The site on this target poses a mixed chemical problem. Its centre is a helix, R31 to Y43, that shows greasy W32, I34 and F35 next to charged R31, E38 and K41 and polar N39. Beside it lies a hydrophobic patch of F79, V103 and L105, and loops bring in H60, F109, S110 and R115. A binder has to bury the oily part without leaving the charged and polar groups unanswered. The target is a CoA-binding domain-containing protein from the Terrabacteria group, and the binder is a nanobody. Every structure and every verdict on binding here came from computation; nothing was measured in a laboratory.

Target sequence: MMTSRHVSAELLHRLFRPRSIALVGATDNSRWSIFTFENLKTYGFSGPIYLVNPNRTIVHGEQAYKTLHALPEPVDLAFIMLPTKYVLSTIKEAAELGTTNFVVLTSGFSEVGERV

Starting nanobody, the first current lead: EVQLVESGGGLVQAGGSLRLSCAASGFTLEGNFNYWYRQAPGKEREWVAAITPSGNLYYADSVKGRFTISRDNSKNTVYLQMNSLKPEDTAVYYCNVVRSLGILSFEEYWGQGTQVTVSS

Modelled complex:
């Protein structure tokens, strides 16, 4: 519980504007992967977006990395788009590499959408 | 009021073709994510194809090379051209539109579906 901490402008900037992002479990066959990747580009994220998939070398038309350890740097933010059973171990692996921010997208895409 | 109306479904012999249309009213399709889904009896609804705001195209492995998604912004309509149809393509096909409100925030809308039946 943070009750006496001061958030510097630099720290606040990193929390809202990560310098690098990984999409873990990225695939052309996932709505979350397509949606997140396109939106990051549309909202003008200028840092590297690393696509991680152990079974694909090309995802969304870009080079994919086989593992988190294969990335050229630890990322500030990791989107985890893996089955639920792999989420905790993936967070631990990324945290050991220095990643501090996570978004978990393991549920179906339509769970947060509105229907007409 | 947002409406999505699918059309173009029907009965077709294996190896044949159909073109599905999804006409939108109450908002503009350009700038949104457009998806086709399908649901066979007793199965979960599955994603088939996507066209993104920037015009990128994606296809499920099971339909790649046979189906083509396209968007005609002047008619506010998304199409799914289905060639080389197989009995396993039999399903209700749904148009789905996702309006992005942020990187992870969205609204989505569904049509009522159009039946495609492929006989062997």
């Amino acid at each position: 519980m943070m009750t006496s901490r001061h958030v510097s402008a630099e720290l606040l900037h990193r929390l809202f504007r990560p310098r690098s992002i990984a999409l873990v479990g990225a695939t052309d066959n996932s709505r979350w992967s397509i949606f997140t990747f396109e939106n990051l580009k549309t909202y003008g994220f200028s840092g590297p977006i690393y696509l991680v998939n152990p079974n694909r070398t090309i995802v969304h038309g870009e080079q994919a990395y086989k593992t988190l350890h294969a990335l050229p740097e630890p990322v500030d933010l990791a989107f985890i788009m893996l089955p639920t059973k792999y989420v905790l171990s993936t967070i631990k692996e990324a945290a050991e590499l220095g990643t501090t921010n996570f978004v978990v997208l393991t549920s179906g895409f339509s769970e947060v959408g509105e229907r007409v | 009021e947002v409406q999505l109306v699918e059309s173009g479904g029907g009965l077709v012999q294996a190896g044949g073709s159909l073109r599905l249309s999804c006409a939108a009213s109450g908002f503009t399709l350009e700038g949104n994510f457009n998806y086709w889904y399908r649901q066979a009896p007793g199965k979960e609804r599955e994603w088939v194809a996507a066209i993104t705001p920037s015009g990128n195209l994606y296809y499920a492995d099971s339909v790649k090379g046979r189906f083509t998604i396209s968007r005609d912004n002047s008619k506010n309509t998304v199409y799914l051209q289905m060639n080389s149809l197989k009995p396993e393509d039999t399903a209700v096909y749904y148009c789905n539109v996702v309006r992005s409100l942020g990187i992870l925030s969205f609204e989505e809308y569904w049509g009522q579906g159009t039946q495609v039946t492929v006989s062997s």

In the starting model, the binder's F33 (CDR1) lay against the target's I34, F35, E38 and N39. CDR2 gathered around E38 through T52, P53, S54 and N56, while Y58 sat among D28, I34 and H60. CDR3 covered the rest: S100, G102 and I103 along N39, L40 and Y43, L104 on F79 and L105, F106 on W32, F35 and F109, and E108 in a salt bridge with R31.

The first step combined Y35→F + G102→H + I103→P + S105→T. In the binder, Y35 had rested on the target's R31, G102 had made backbone H-bonds to N39 and Y43, I103 had a backbone H-bond to N39 and contact with L40 and Y43, and S105 only grazed F35. The set was expected to hurt binding severely, and the current lead stayed. The model could not place the variant reliably, so no new contacts can be read. Proline's limited backbone H-bonding may have contributed at 103, but the four mutations were not separated.

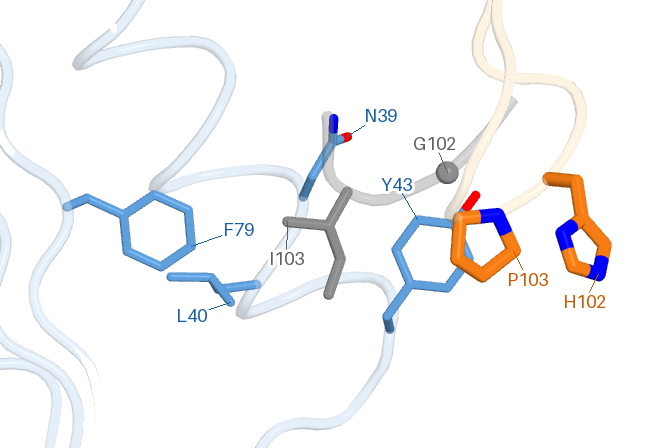
Close-up of I103→P and G102→H laid onto the earlier design's pose, with the old side chains gray, the new ones orange and the target's N39, L40, Y43 and F79 blue. In every panel, a dashed line is a polar contact in that particular model; the text follows the consensus of the predictions, so the two can differ.

The next step was S54→R in CDR2. S54 had held the target's E38 with both backbone and side-chain H-bonds. The predicted effect on binding was neutral, so the lead was unchanged. R54 kept the backbone H-bond, formed a salt bridge with E38 and lay along K41. The attraction to E38 was probably offset by the nearby positive charge of K41.

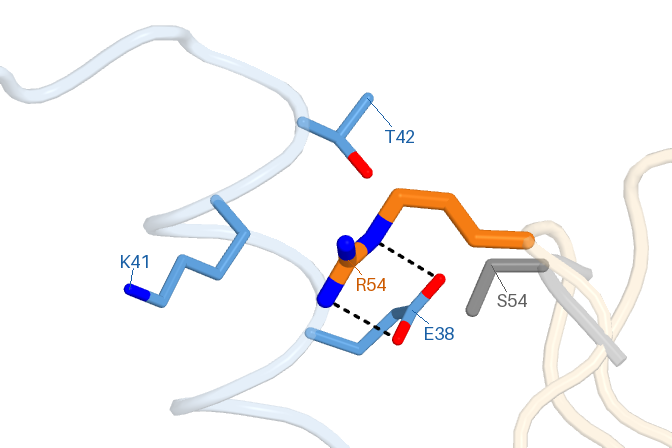
Close-up of S54→R beside the target's E38, K41 and T42.

Y58→W followed, at a CDR2 position where tyrosine touched the target's D28, I34 and H60. Binding was expected to suffer, and the current lead was kept. W58 met the same three residues, but the pose shifted: F33 lost I34 and N56 lost its H-bond to E38. The larger ring system probably fitted only at its neighbours' expense.

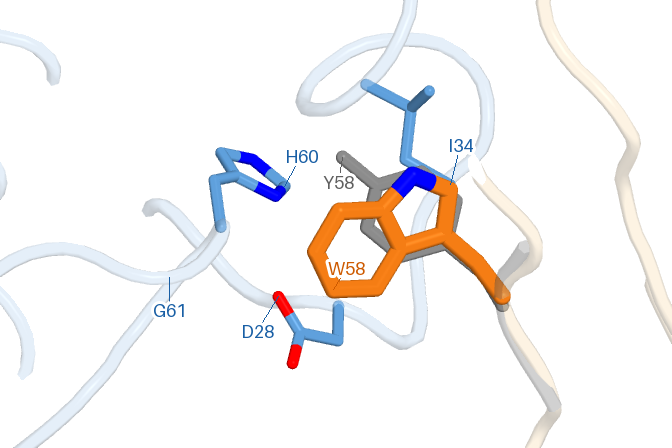
Close-up of Y58→W near the target's D28, I34, H60 and G61.

Then came S100→G + I103→V in CDR3. S100 had touched the target's F35 and H-bonded to N39; I103 had its backbone H-bond to N39 and contact with L40 and Y43. The pair was predicted to hurt, so neither mutation was carried forward. V103 kept all of its predecessor's contacts, while G100 had only a backbone H-bond to Y43. Glycine's missing side chain is the likelier weakness, though the pair was not split.

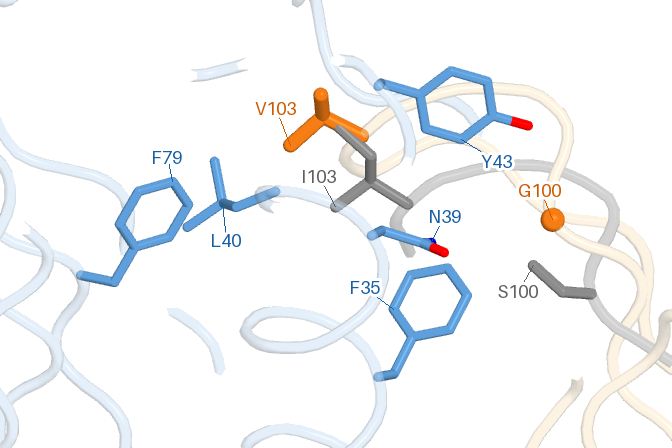
Close-up of I103→V and S100→G with the target's F35, N39, L40, Y43 and F79.

In the next step, F33→L + S105→A, the CDR1 phenylalanine touching the target's I34, F35, E38 and N39 was changed along with the serine at the edge of F35. Weaker binding was expected, and the lead stood. L33 reached only F35, A105 reached nothing steadily, and D61 lost its salt bridge with R56 as the pose moved. A smaller, non-aromatic side chain at 33 probably covered less of the helix.

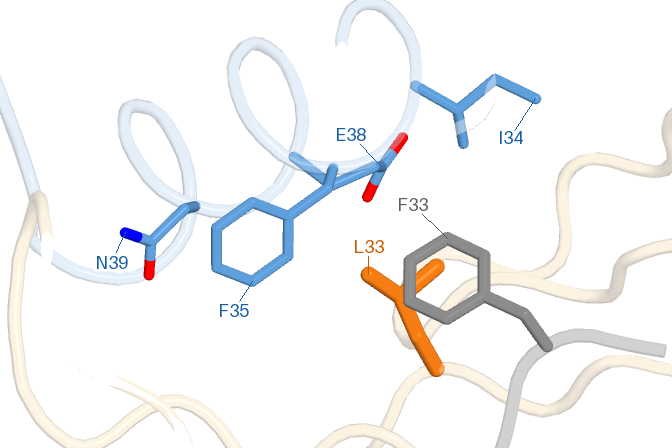
Close-up of F33→L near the target's I34, F35, E38 and N39.

Y58→F + F106→M took up two aromatic positions: Y58 among the target's D28, I34 and H60, and F106 against W32, F35 and F109. This pair, too, was expected to hurt, and it was dropped. F58 kept its neighbours, whereas M106 lost F109. Losing an aromatic ring at 106 is a plausible cause, but the loss of the tyrosine hydroxyl at 58 cannot be excluded.

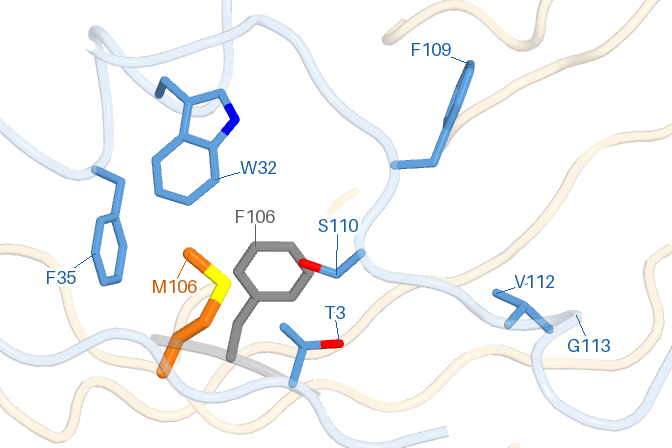
Close-up of F106→M with the target's T3, W32, F35, F109, S110, V112 and G113.

S105→E was tried alone, where serine had only brushed the target's F35. It was predicted to make no real difference, and the current lead remained. E105 brushed F35 in the same way, though nearby F106 lost F109. A side chain with so little contact probably has little influence.

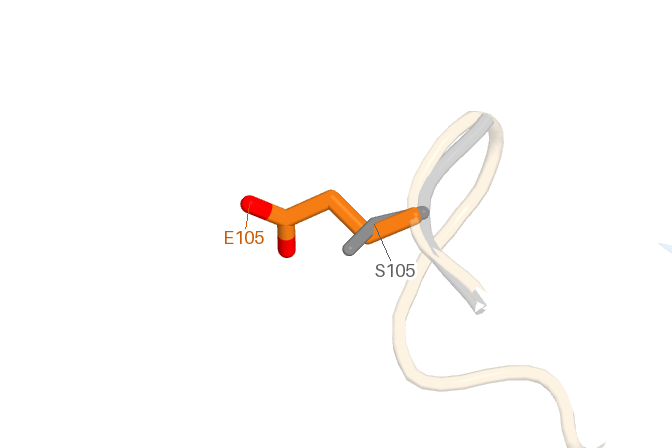
Close-up of S105→E, with no target residue close enough to be drawn.

The following step joined Y35→F + S54→R + S105→E + F106→Y. The old residues touched, in turn, the target's R31; E38; the edge of F35; and W32, F35 and F109. Together they were expected to help, and all four entered the new current lead. F35 of the binder stayed on R31, R54 paired with E38 and lay along K41, and Y106 kept F35 and F109 but lost W32, while Y58 gained an H-bond to H60. S54→R and S105→E had each been neutral alone, so the gain may rest on the other two or on the combination; the contacts don't settle it.

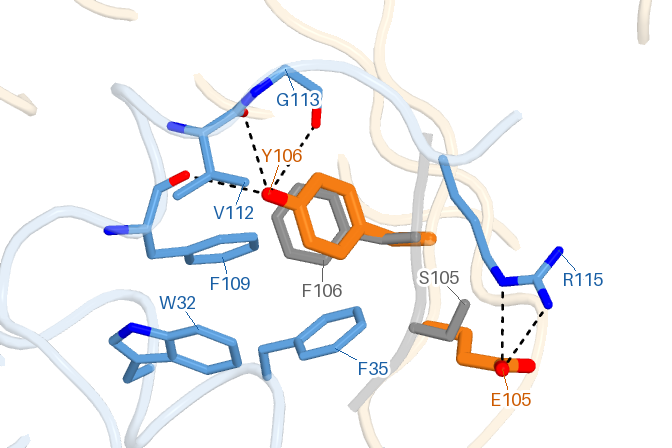
Close-up of F106→Y and S105→E with the target's W32, F35, F109, V112, G113 and R115.

T52→V + Y58→N + S100→A + L104→E came next. T52 H-bonded to the target's E38, Y58 touched D28, I34 and H60, S100 touched F35 and H-bonded to N39 and Y43, and L104 sat on F79 and L105. The prediction was a large loss of binding, and the lead held. V52 lost the H-bond, N58 kept only I34, A100 kept F35, and E104 merely grazed V103. A negative charge in a greasy patch is a likely contributor, though not an isolated one.

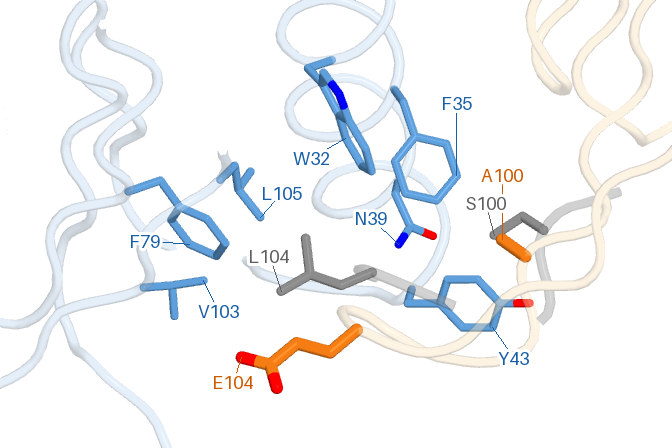
Close-up of L104→E and S100→A with the target's W32, F35, N39, Y43, F79, V103 and L105.

V98→A + E105→I paired a valine touching the target's F35 with the glutamate at that residue's edge. Predicted binding stayed level, so neither mutation was adopted. A98 only grazed R31 and I105 still only grazed F35. Nearby contacts were traded: Y106 gained W32 but lost F109. The exchange may explain the balance.

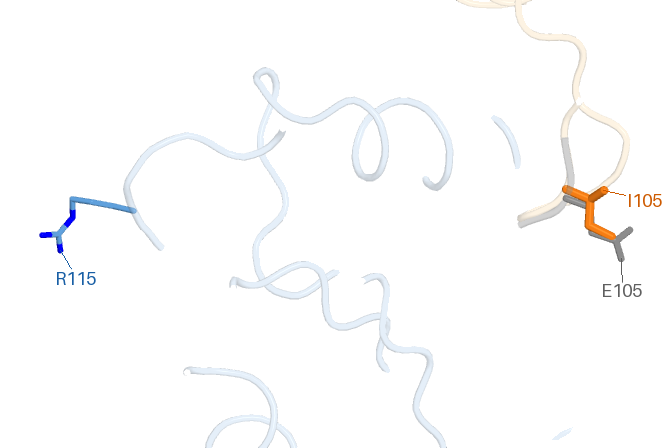
Close-up of E105→I near the target's R115.

L104→I changed only the shape of the side chain resting on the target's F79 and L105. It was expected to help, and I104 joined the current lead. The isoleucine touched W32 as well as F79 and L105, and I103 also gained F79. Branching nearer the backbone probably suited this hydrophobic patch better, and here the benefit belongs to a single mutation.

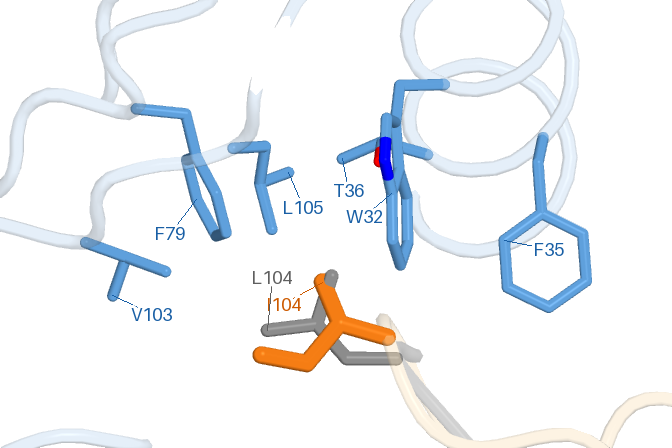
Close-up of L104→I among the target's W32, F35, T36, F79, V103 and L105.

S100→A + I103→L + I104→L + Y106→P altered much of CDR3. In the lead, S100 met the target's F35 and N39, I103 met N39, L40, Y43 and F79, I104 met W32, F79 and L105, and Y106 met W32 and F35. Binding was predicted to fall sharply, and the lead was retained. L103 kept only N39, L104 held nothing steadily, and P106 kept only F35. The lost hydrophobic contact probably mattered, but no one mutation can be blamed.

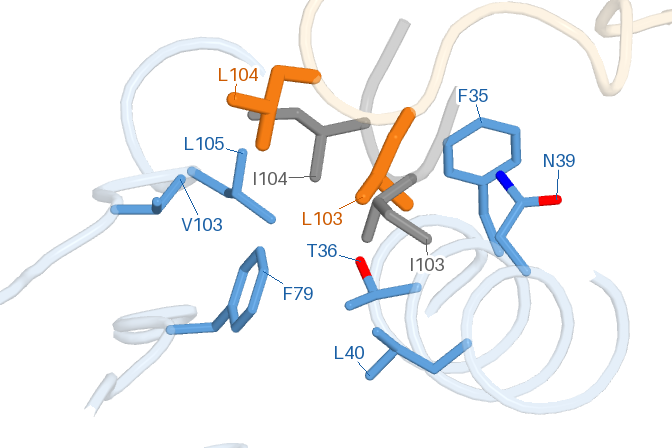
Close-up of I103→L and I104→L with the target's F35, T36, N39, L40, F79, V103 and L105.

F35→L + R54→K + Y58→G + S100→A spanned all three loops. The binder's F35 lay on the target's R31, R54 paired with E38, Y58 touched D28, I34 and H60, and S100 touched F35 and N39. The set was expected to be strongly harmful, and none of it was kept. The model gave no dependable placement, so the contacts explain nothing; losing the whole side chain at 58 is one possible cause.

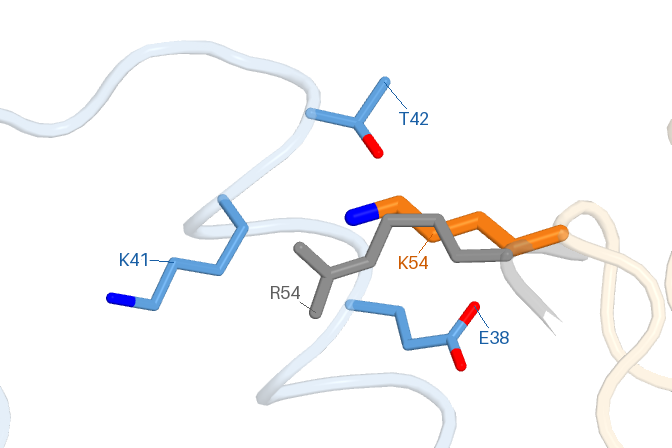
Close-up of R54→K with the target's E38, K41 and T42.

F33→Y + T52→Q + P53→N + S100→Y followed. F33 covered the target's I34, F35, E38 and N39, T52 and P53 met E38, and S100 met F35 and N39. Again a severe loss was predicted, and the lead was untouched. No trustworthy pose emerged. The much larger side chain at 100 may have been too bulky, but that remains a guess among four mutations.

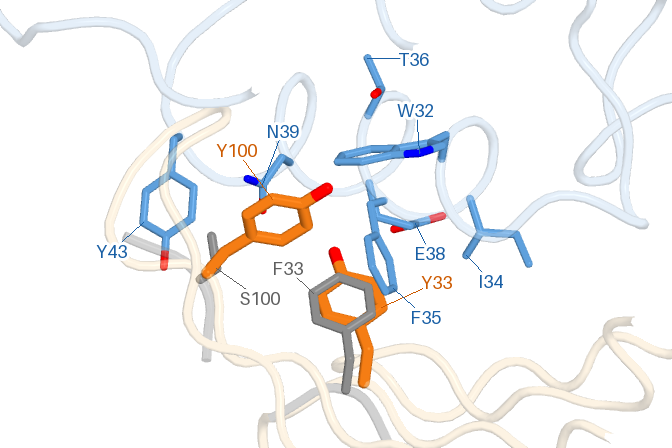
Close-up of F33→Y and S100→Y with the target's W32, I34, F35, T36, E38, N39 and Y43.

F33→Y + Y58→F moved a hydroxyl from one aromatic position to the other. F33 covered the target's I34, F35, E38 and N39; Y58 touched D28 and I34 and H-bonded to H60. The swap was expected to hurt, so the lead kept both original residues. Y33 gained an H-bond to N39 but lost I34, while F58 lost D28 and the H-bond to H60. The new polar contact probably did not repay those losses.

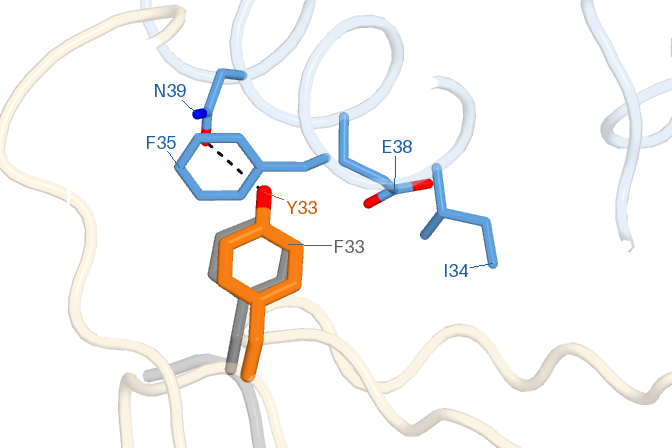
Close-up of F33→Y with the target's I34, F35, E38 and N39.

F33→L + G102→P changed the same phenylalanine and the glycine whose backbone H-bonded to the target's N39 and Y43. Binding was predicted to drop a long way, and the current lead stood. L33 kept only F35, and P102 touched Y43 without either backbone H-bond. Proline's restricted backbone H-bonding fits that loss, though both mutations may have contributed.

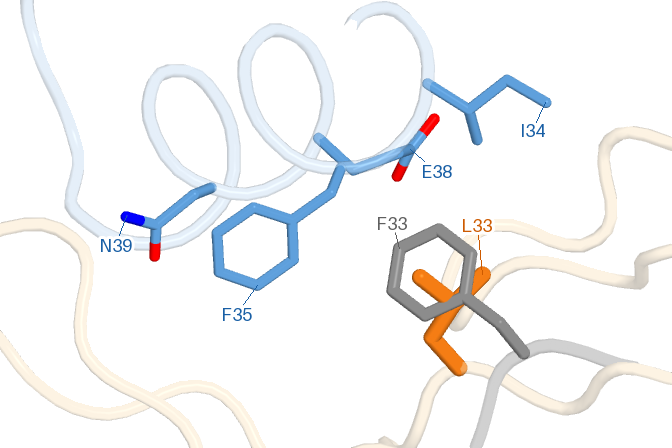
Close-up of F33→L with the target's I34, F35, E38 and N39.

S100→I + L101→F enlarged two neighbouring CDR3 residues, one touching the target's F35 and N39, the other just grazing Y43. A heavy penalty was expected, and neither was carried forward. I100 only skimmed N39 and Y43, F101 had no steady contact, and F33 lost I34 and N39 as the pose shifted. Added bulk probably disturbed the fit.

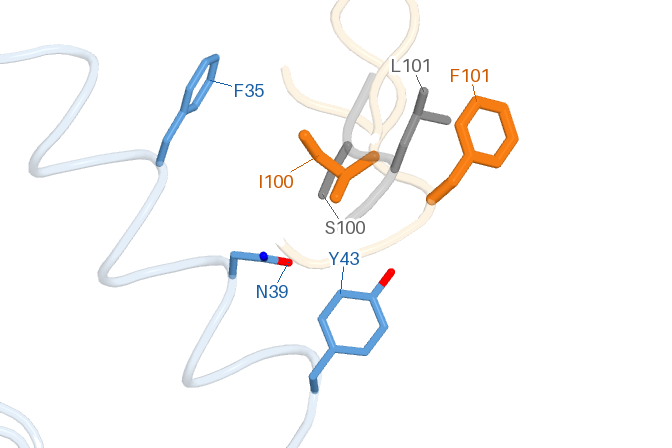
Close-up of S100→I and L101→F with the target's F35, N39 and Y43.

I104→V trimmed the isoleucine that touched the target's W32, F79 and L105. No meaningful change in binding was predicted, and I104 stayed. V104 lost W32 but kept F79 and L105, so those two contacts probably carry most of this position's value.

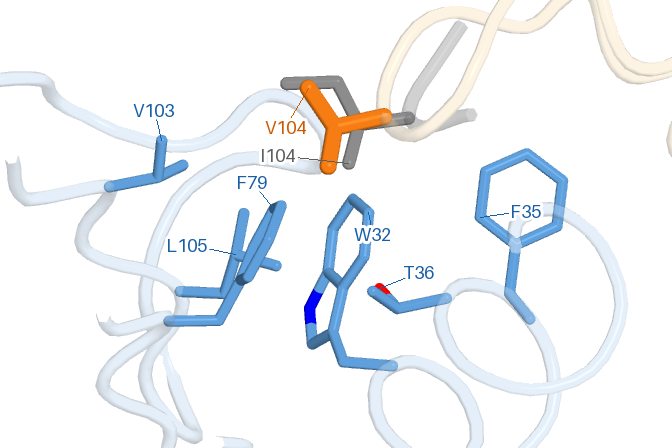
Close-up of I104→V with the target's W32, F35, T36, F79, V103 and L105.

S100→A + E108→S removed an H-bond to the target's N39 and a salt bridge with R31. The pair was nevertheless expected to help, and both mutations entered the current lead. A100 kept F35, and S108 only skimmed S110 and E114. The pose shifted, bringing the binder's F35 onto F109, W47 onto R31 and the Y106 side chain into an H-bond with the backbone of S110. These gains may have outweighed the lost polar contacts, but the two mutations were not tested apart.

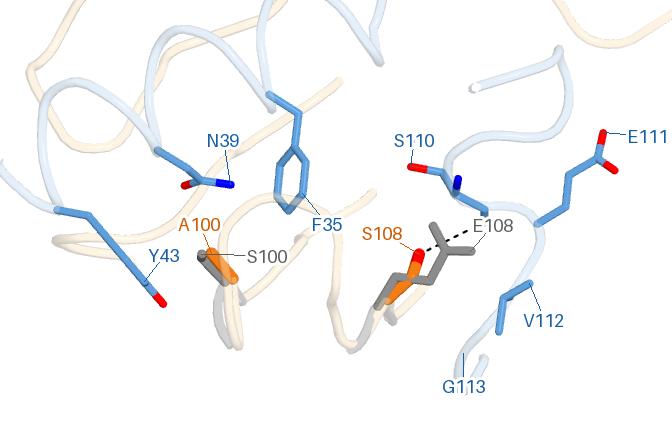
Close-up of S100→A and E108→S with the target's F35, N39, Y43, S110, E111, V112 and G113.

That last lead was the best design overall, with a large predicted improvement over the start. It carries Y35→F, S54→R, S100→A, L104→I, S105→E, F106→Y and E108→S.

Final nanobody: EVQLVESGGGLVQAGGSLRLSCAASGFTLEGNFNFWYRQAPGKEREWVAAITPRGNLYYADSVKGRFTISRDNSKNTVYLQMNSLKPEDTAVYYCNVVRALGIIEYESYWGQGTQVTVSS

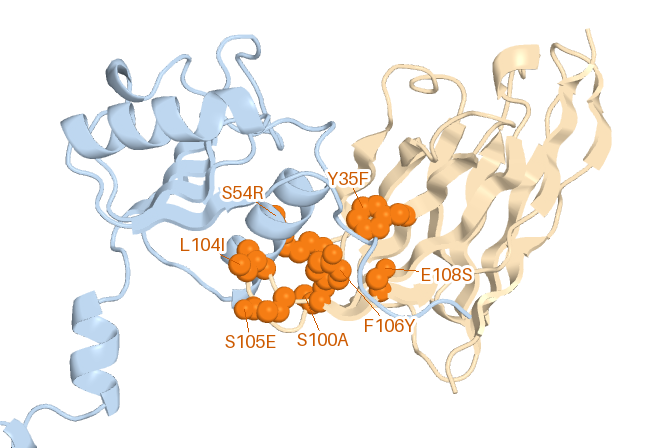
The whole final complex, with the target pale blue, the binder pale orange and the side chains that differ from the start shown as orange spheres.

For this target, the predictions favor a binder with an aromatic and aliphatic core and polar contacts around it. At 33, phenylalanine is the safest choice: leucine and tyrosine appeared only in losing combinations. At 58, tyrosine is favored; tryptophan hurt alone, and phenylalanine, asparagine and glycine did so in company. Position 104 needs a compact aliphatic residue to meet F79 and L105. Isoleucine beat leucine directly and valine matched it, while glutamate belonged to a set that failed badly. At 106, an aromatic residue facing W32, F35 and F109 looks best, with tyrosine in the final design.

Around that core, E38 is well met by T52, P53 and R54, although arginine at 54 was neutral alone. G102 and I103 should keep their backbone H-bonds to N39, and proline is best avoided at both. Position 100 should stay small but not bare: alanine works in the final design, while glycine, isoleucine and tyrosine all appeared in losing sets. Position 105 is tolerant, as glutamate alone was neutral. The salt bridge from E108 to R31 seems dispensable, at least when S100→A accompanies its loss.